# Side-chain edits in a minibinder designed against LolA

## The starting design

The starting design is a 65-residue, three-helix minibinder modelled against LolA, the outer membrane lipoprotein carrier protein, from Bacteroidota.

Target sequence: MRFSFHNPSYWVKSFIYSILLSIISIQPVVSQNDADAQRIIDSFLNLARSNVITARFTVSVIEKNGVNSYTNSGTFTLKGNRFVLEMQEMKVWFDGKTQWAYQKSGNEVTITEPSVQELVQTNPMAILGNYRNKCNIRFCKTSSQLQCIQLTPKLKKNEDIAEIEVLLTKTDRIPQSITVSQKNGTRTVLMLSQFQKKANVSEQIFTFDAKKYKDAYINDLR

Starting binder sequence: MFKILVEIMIKSLKRRIKEAEKEGDEEKVKKLKRKLEILERVKKKMDKGNPSSYIIAFLLFFAVQ

Predicted complex (target, then binder):
Amino acid sequence: MRFSFHNPSYWVKSFIYSILLSIISIQPVVSQNDADAQRIIDSFLNLARSNVITARFTVSVIEKNGVNSYTNSGTFTLKGNRFVLEMQEMKVWFDGKTQWAYQKSGNEVTITEPSVQELVQTNPMAILGNYRNKCNIRFCKTSSQLQCIQLTPKLKKNEDIAEIEVLLTKTDRIPQSITVSQKNGTRTVLMLSQFQKKANVSEQIFTFDAKKYKDAYINDLR
Amino acid sequence: MFKILVEIMIKSLKRRIKEAEKEGDEEKVKKLKRKLEILERVKKKMDKGNPSSYIIAFLLFFAVQ
């Protein structure tokens, strides 16, 4: 028995295209615009994996009544899971194994080795990545020079965050700010400046330098 | 790792409050007690273990340094 599949007529081709277009429109709606916003957020969350990232930051907590209750500034450098973080009261080094926390007011350094469980459970990038998966991500309106991306929780039950807003430059996607708005009306604004991607840095910057802090009290908790 | 930093700060603030009380510096005591209250709330949010509480606590920790 011989089967022959000849070229479909013009009407058959038109009908097939109509069916394909209908099938495409039935799929769950993730707009191309939302997919682009998701890619930008994912790229932002992965910056430290292949780059050395350094910046200055300012964090402000703005209460529901508009009062700026707390503002502080600092600097950070990130390389993979390593970091150095300097704030007004505390400087923290982490070389991937050992954490040094220097408290300026007491001239005291505390030395710890976080457990594997603590590293996994308290890794900020993993927590943010997990949280991103629980959000709808879309573009928002802002000035012509900036790109605004809004993260909103998919499920509102037991959720304190109303939204997260990330501002980046359009040209080179340099992060400018992150605003976390709570349901209770509190807004926390992280402003970034002097953002740089570097090829490499000395590994020494991720460790405590005892020569610079020779009179510090040592609280070794290892 | 950040939970350990919060605990370090809480312990330090409690010590500094006692020192300021001995010195009679009432403005310093008030300021330090306000920071301690905020860090206790930060610790409580981190103990909840969900991502949103951690994100809020993480940023608040930086703001009160």

The binder's first helix lies against the target's strands, with L5 on target M90 and V92, while binder R15 and R16 form salt bridges to target E108 and E89. The second helix reaches target Y70 and D160. The largely hydrophobic third helix runs from target Y131 and I161 to target F57, L85 and M87.

All structures and outcomes here come from computational prediction, not from measurement. Edits always refer to the binder, and each variant is compared with the working design, the best found up to that point.

## L39I and Q65V

Together, L39I and Q65V are predicted to improve binding. Position 39, in the second helix, makes no lasting target contact with either side chain. At the C-terminus, V65 keeps the glutamine's contact with target M87 and adds backbone hydrogen bonds to target Q88 and E89. Binder K35 also gains a salt bridge to target E89, while binder F2 leaves target P124. A better-anchored tail may explain the gain, although neither edit is tested alone. Both are carried forward.

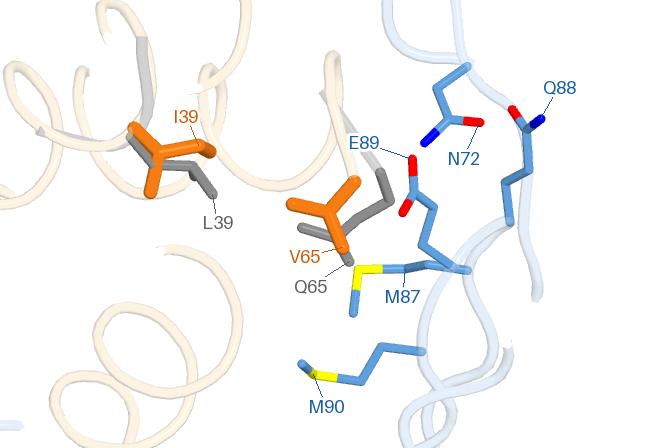
Q65V and L39I, with target N72, M87, Q88, E89 and M90; in close-ups, old side chains are gray, new ones orange and target residues blue. The close-ups each come from a single predicted structure, whose polar contacts are dashed; the text follows the consensus of the predictions, so the two can differ.

## I4L and L5Q

The pairing of I4L with L5Q is predicted to be deleterious. Position 4 only skims the target before and after. Its first-helix neighbour L5 rests on target M90 and V92, whereas glutamine leaves them and merely grazes target Q99 and A101. Placing a polar amide at this hydrophobic patch is the likelier cause, and the working design is unchanged.

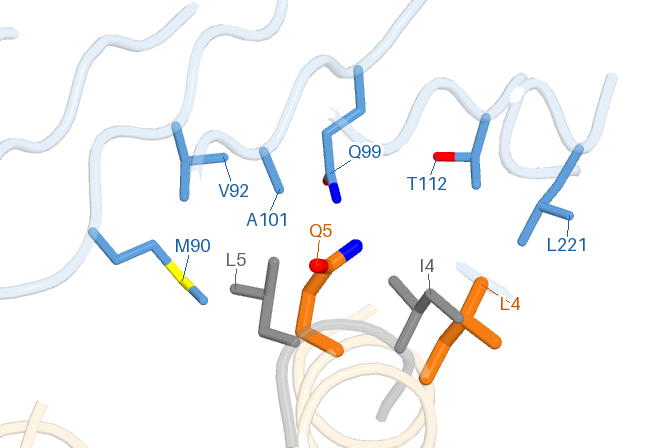
L5Q and I4L, with target M90, V92, Q99, A101, T112 and L221.

## L5R and F61L

L5R with F61L is predicted to impair binding severely. Arginine also abandons target M90 and V92, and L61, in the third helix, loses the phenylalanine's contact with target M87. The binder shifts, and its M1 comes away from target F83 and F94. The result fits a need for nonpolar character at position 5, though F61L may share the blame.

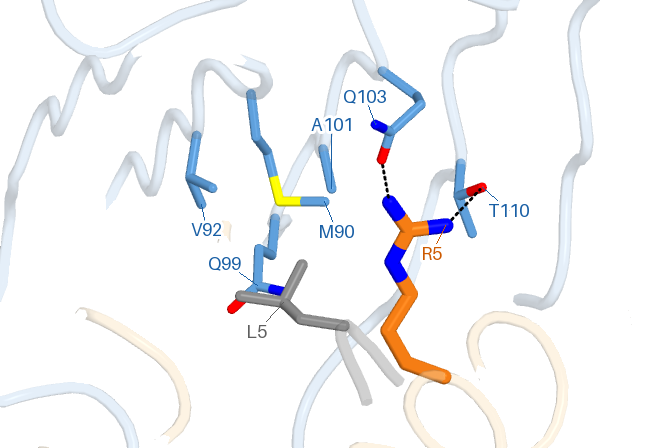
L5R, with target M90, V92, Q99, A101, Q103 and T110.

## L59T and V64Q

A large loss in predicted binding follows L59T and V64Q, both in the third helix. L59 spans target V180 and T188, but the shorter, more polar threonine reaches only T188. Q64 still touches target Y70, as valine does, while binder F61 loses target M87. Poorer hydrophobic packing at position 59 is a plausible cause, but is not separated from the effect of V64Q.

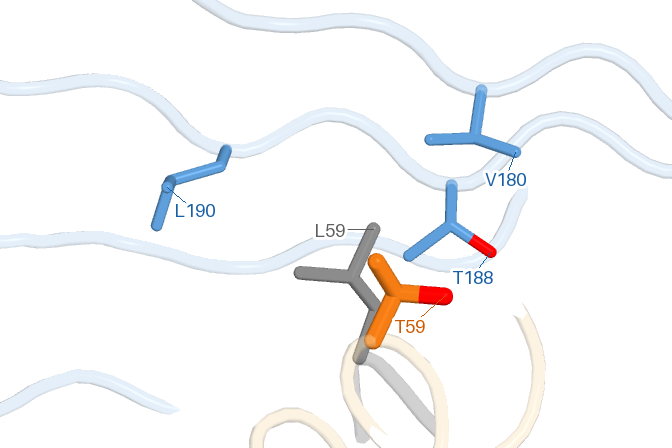
L59T, with target V180, T188 and L190.

## E23D and F62L

E23D and F62L are jointly predicted to be beneficial. Position 23, in the first helix, has no stable contact with either acid. In the third helix, L62 keeps the phenylalanine's contacts with target F57, L85 and M87 and its backbone hydrogen bond to target N72. Leucine may fit this hydrophobic site more comfortably than a rigid ring, but the contacts do not explain the gain. Both edits enter the working design.

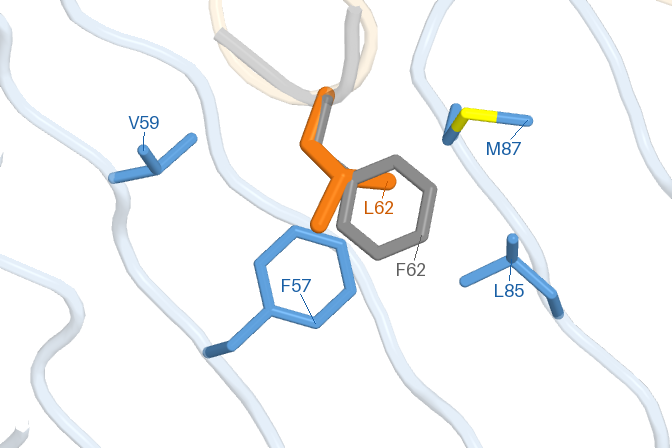
F62L, with target F57, V59, L85 and M87.

## I4T and P51D

The combination of I4T and P51D is predicted to be neutral. Threonine brushes target Q99 and T112 just as isoleucine does. At the start of the third helix, D51 retains the proline's contact with target Y131, adds target I127 and forms a salt bridge to target K134. The charge pair brings no net benefit, perhaps because water competes for it, and neither edit is kept.

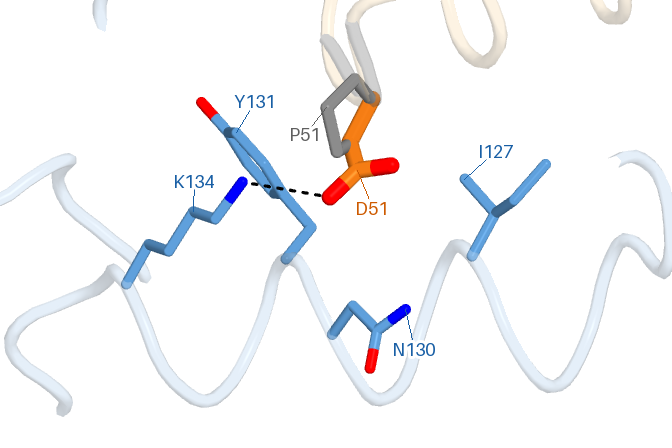
P51D, with target I127, N130, Y131 and K134.

## I4T and K11R

Predicted binding is essentially unchanged by I4T with K11R. T4 again touches the target only lightly, now including target E118. Position 11, also in the first helix, keeps its positive charge and still has no regular partner. Both positions appear peripheral.

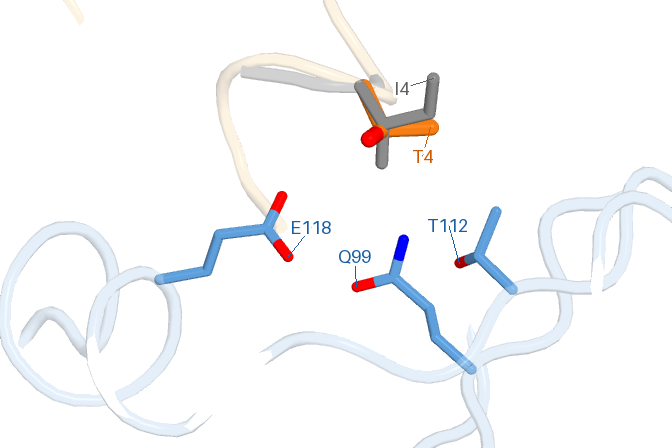
I4T, with target Q99, T112 and E118.

## M9E and R41Y

M9E and R41Y have a neutral predicted effect. In the first helix, M9 lies against target M90, whereas glutamate gives up that contact and puts a negative charge near target E89, which loses its salt bridge to binder K35. In the second helix, Y41 loses the arginine's faint contact with target Y70. New interactions, including binder F61 against target M90, may offset these costs.

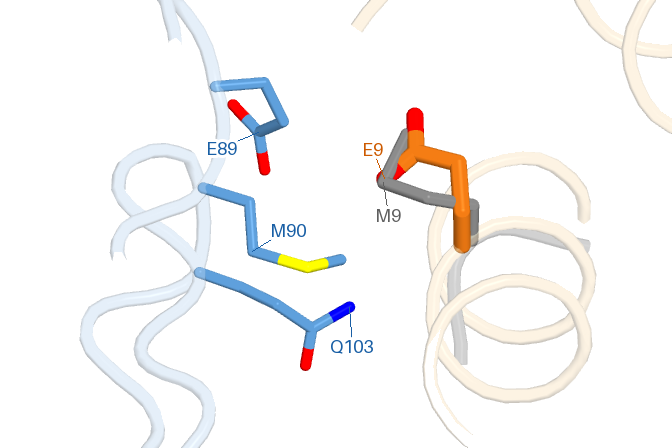
M9E, with target E89, M90 and Q103.

## I38Y and S52I

The variant carrying I38Y and S52I is predicted to be strongly deleterious. Position 38, in the second helix, contacts target Y70 with either residue. In the third helix, S52 sits against target Y131 and I161 and hydrogen-bonds to target E159. Isoleucine stays close to them but cannot make that bond, and binder P51 loses target Y131. This suggests a snug site suited to a small hydroxyl side chain, although the bulkier Y38 could contribute.

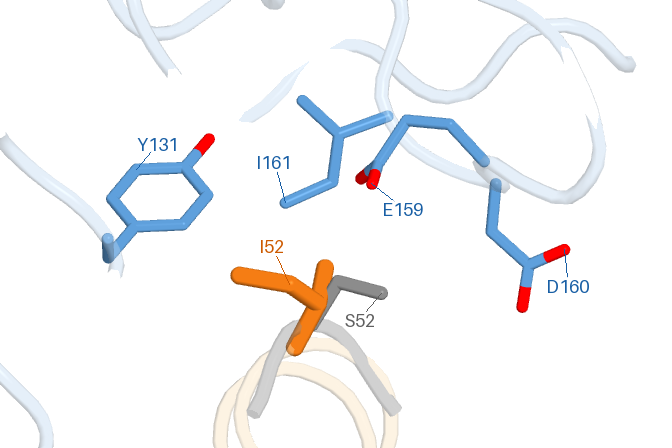
S52I, with target Y131, E159, D160 and I161.

## I4T and M9E

Combining I4T with M9E makes little difference to predicted binding. T4 remains marginal, and E9 again trades target M90 for an approach to the like-charged target E89. Once more, binder K35 loses its salt bridge while binder F61 picks up target M90. Neither that bridge nor the methionine appears essential.

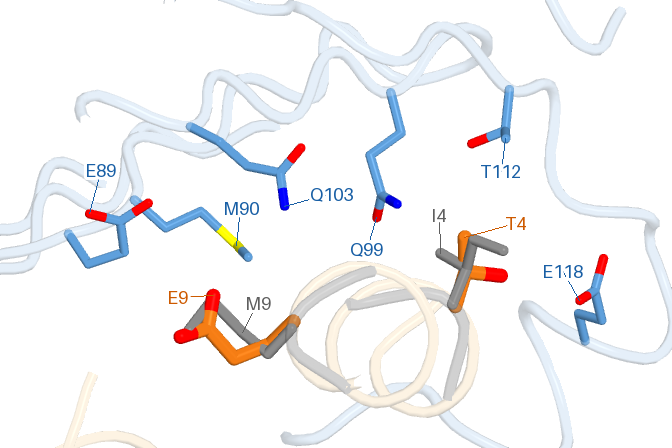
M9E and I4T, with target E89, M90, Q99, Q103, T112 and E118.

## V42A and P51D

V42A alongside P51D is predicted to be neutral. Position 42, in the second helix, has no persistent target contact as valine or alanine. D51 again adds contact with target I127 and a salt bridge to target K134, so the charge pair recurs without an evident advantage.

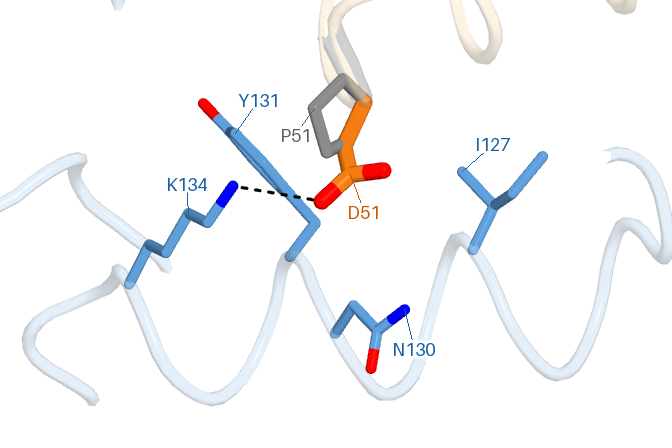
P51D, with target I127, N130, Y131 and K134.

## P51E and I56S

P51E and I56S leave predicted binding about where it stands. The longer glutamate also pairs with target K134 and touches target I127, N130 and Y131. Further along the third helix, serine largely gives up the isoleucine's packing against target I161 and Q182, and binder K45 loses its salt bridge to target D160. Either these contacts matter little or E51 compensates for them.

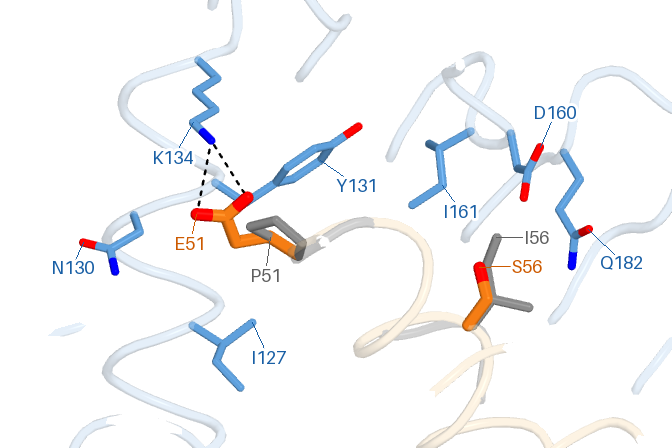
P51E and I56S, with target I127, N130, Y131, K134, D160, I161 and Q182.

## Y54F and L62H

Y54F with L62H is predicted to be highly deleterious. The variant cannot be placed reliably on the target, so its contacts are unknown. In the working design, Y54, in the third helix, lies against target T122 and I127 and hydrogen-bonds to the T122 backbone. Phenylalanine lacks the hydroxyl for such a bond, while histidine brings a polar ring to the hydrophobic site at position 62. Either could account for the loss.

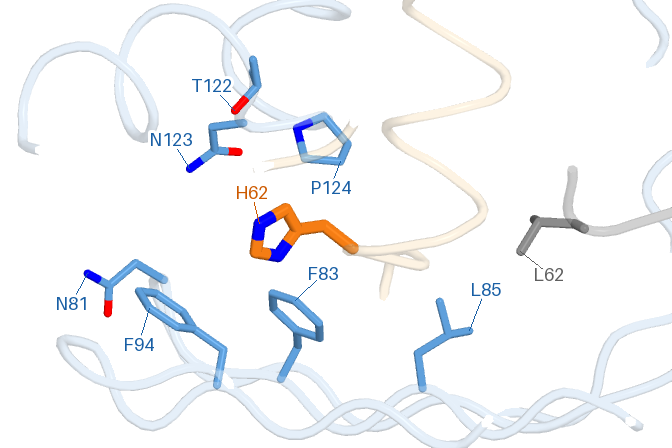
L62H, laid onto the earlier design's pose, with target N81, F83, L85, F94, T122, N123 and P124.

## M1Y and R15K

For M1Y and R15K, the prediction is neutral. The N-terminal tyrosine keeps the methionine's contacts with target F83 and F94, exchanges target P114 for L119, and loses backbone hydrogen bonds to target Q99 and T122. K15 does not sustain the arginine's salt bridge to target E108. Retaining a large side chain against the target's aromatic rings may be enough.

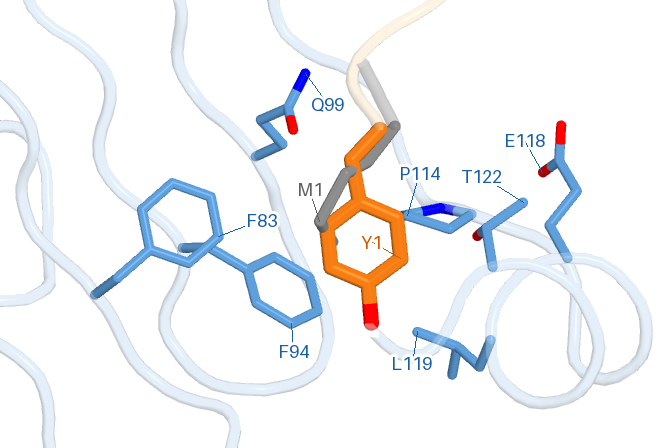
M1Y, with target F83, F94, Q99, P114, E118, L119 and T122.

## I8L and V65S

I8L and V65S are predicted neither to improve nor to impair binding appreciably. In the first helix, L8 keeps the isoleucine's contacts with target Q103 and T110, loses target M90 and adds a backbone hydrogen bond to Q103. S65 still touches target M87, and its backbone bonds move from target Q88 and E89 to E89 and M90. The tail may therefore depend more on backbone pairing than on a hydrophobic side chain.

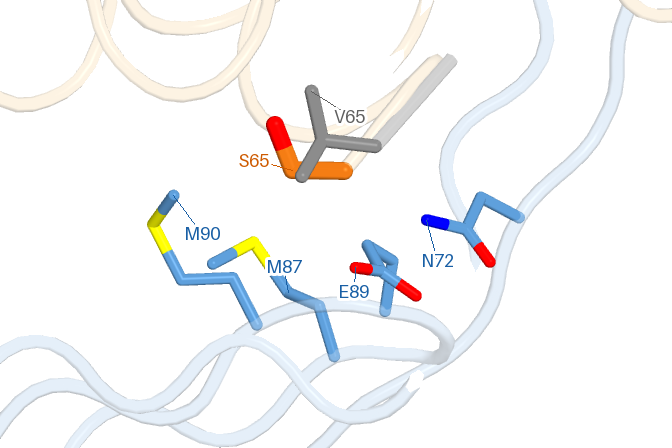
V65S, with target N72, M87, E89 and M90.

## The resulting design

The best design overall carries E23D, L39I, F62L and Q65V. It is predicted to bind far better than the starting design, and its interface is modelled with confidence.

Final binder sequence: MFKILVEIMIKSLKRRIKEAEKDGDEEKVKKLKRKLEIIERVKKKMDKGNPSSYIIAFLLFLAVV

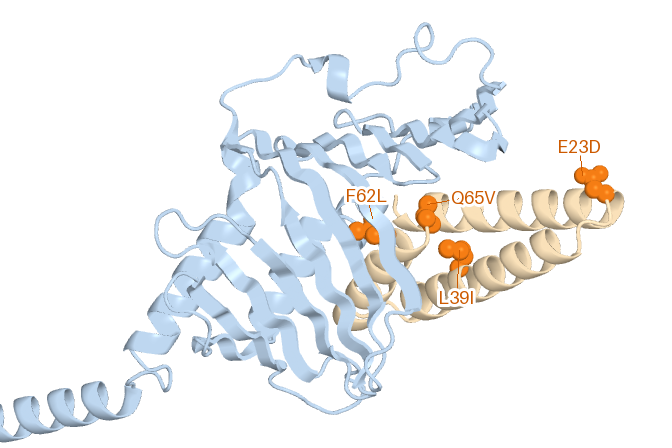
The whole final complex, with the target pale blue, the binder pale orange and side chains that differ from the start as orange spheres.

## What LolA wants from a binder

Because the edits come in pairs, each positional preference is an inference. The predictions favor a hydrophobic core: leucine at binder position 5 against target M90 and V92, at 59 against target V180 and T188, and at 62 against target F57, L85 and M87. They also support keeping F61 beside target M87 and a large residue at position 1 against target F83 and F94.

The favored polar anchors are binder S52, bonded to target E159, and binder Y54, bonded to the target T122 backbone, along with a short side chain at position 65, whose backbone pairs with the target around E89. Binder positions 4, 9, 11, 15 and 51 appear more tolerant, and the salt bridge to target K134 brings no predicted net gain.

The predictions argue against polar or charged residues at binder positions 5, 59 and 62, against a bulky hydrophobic residue at 52, and against removing the hydroxyl at 54.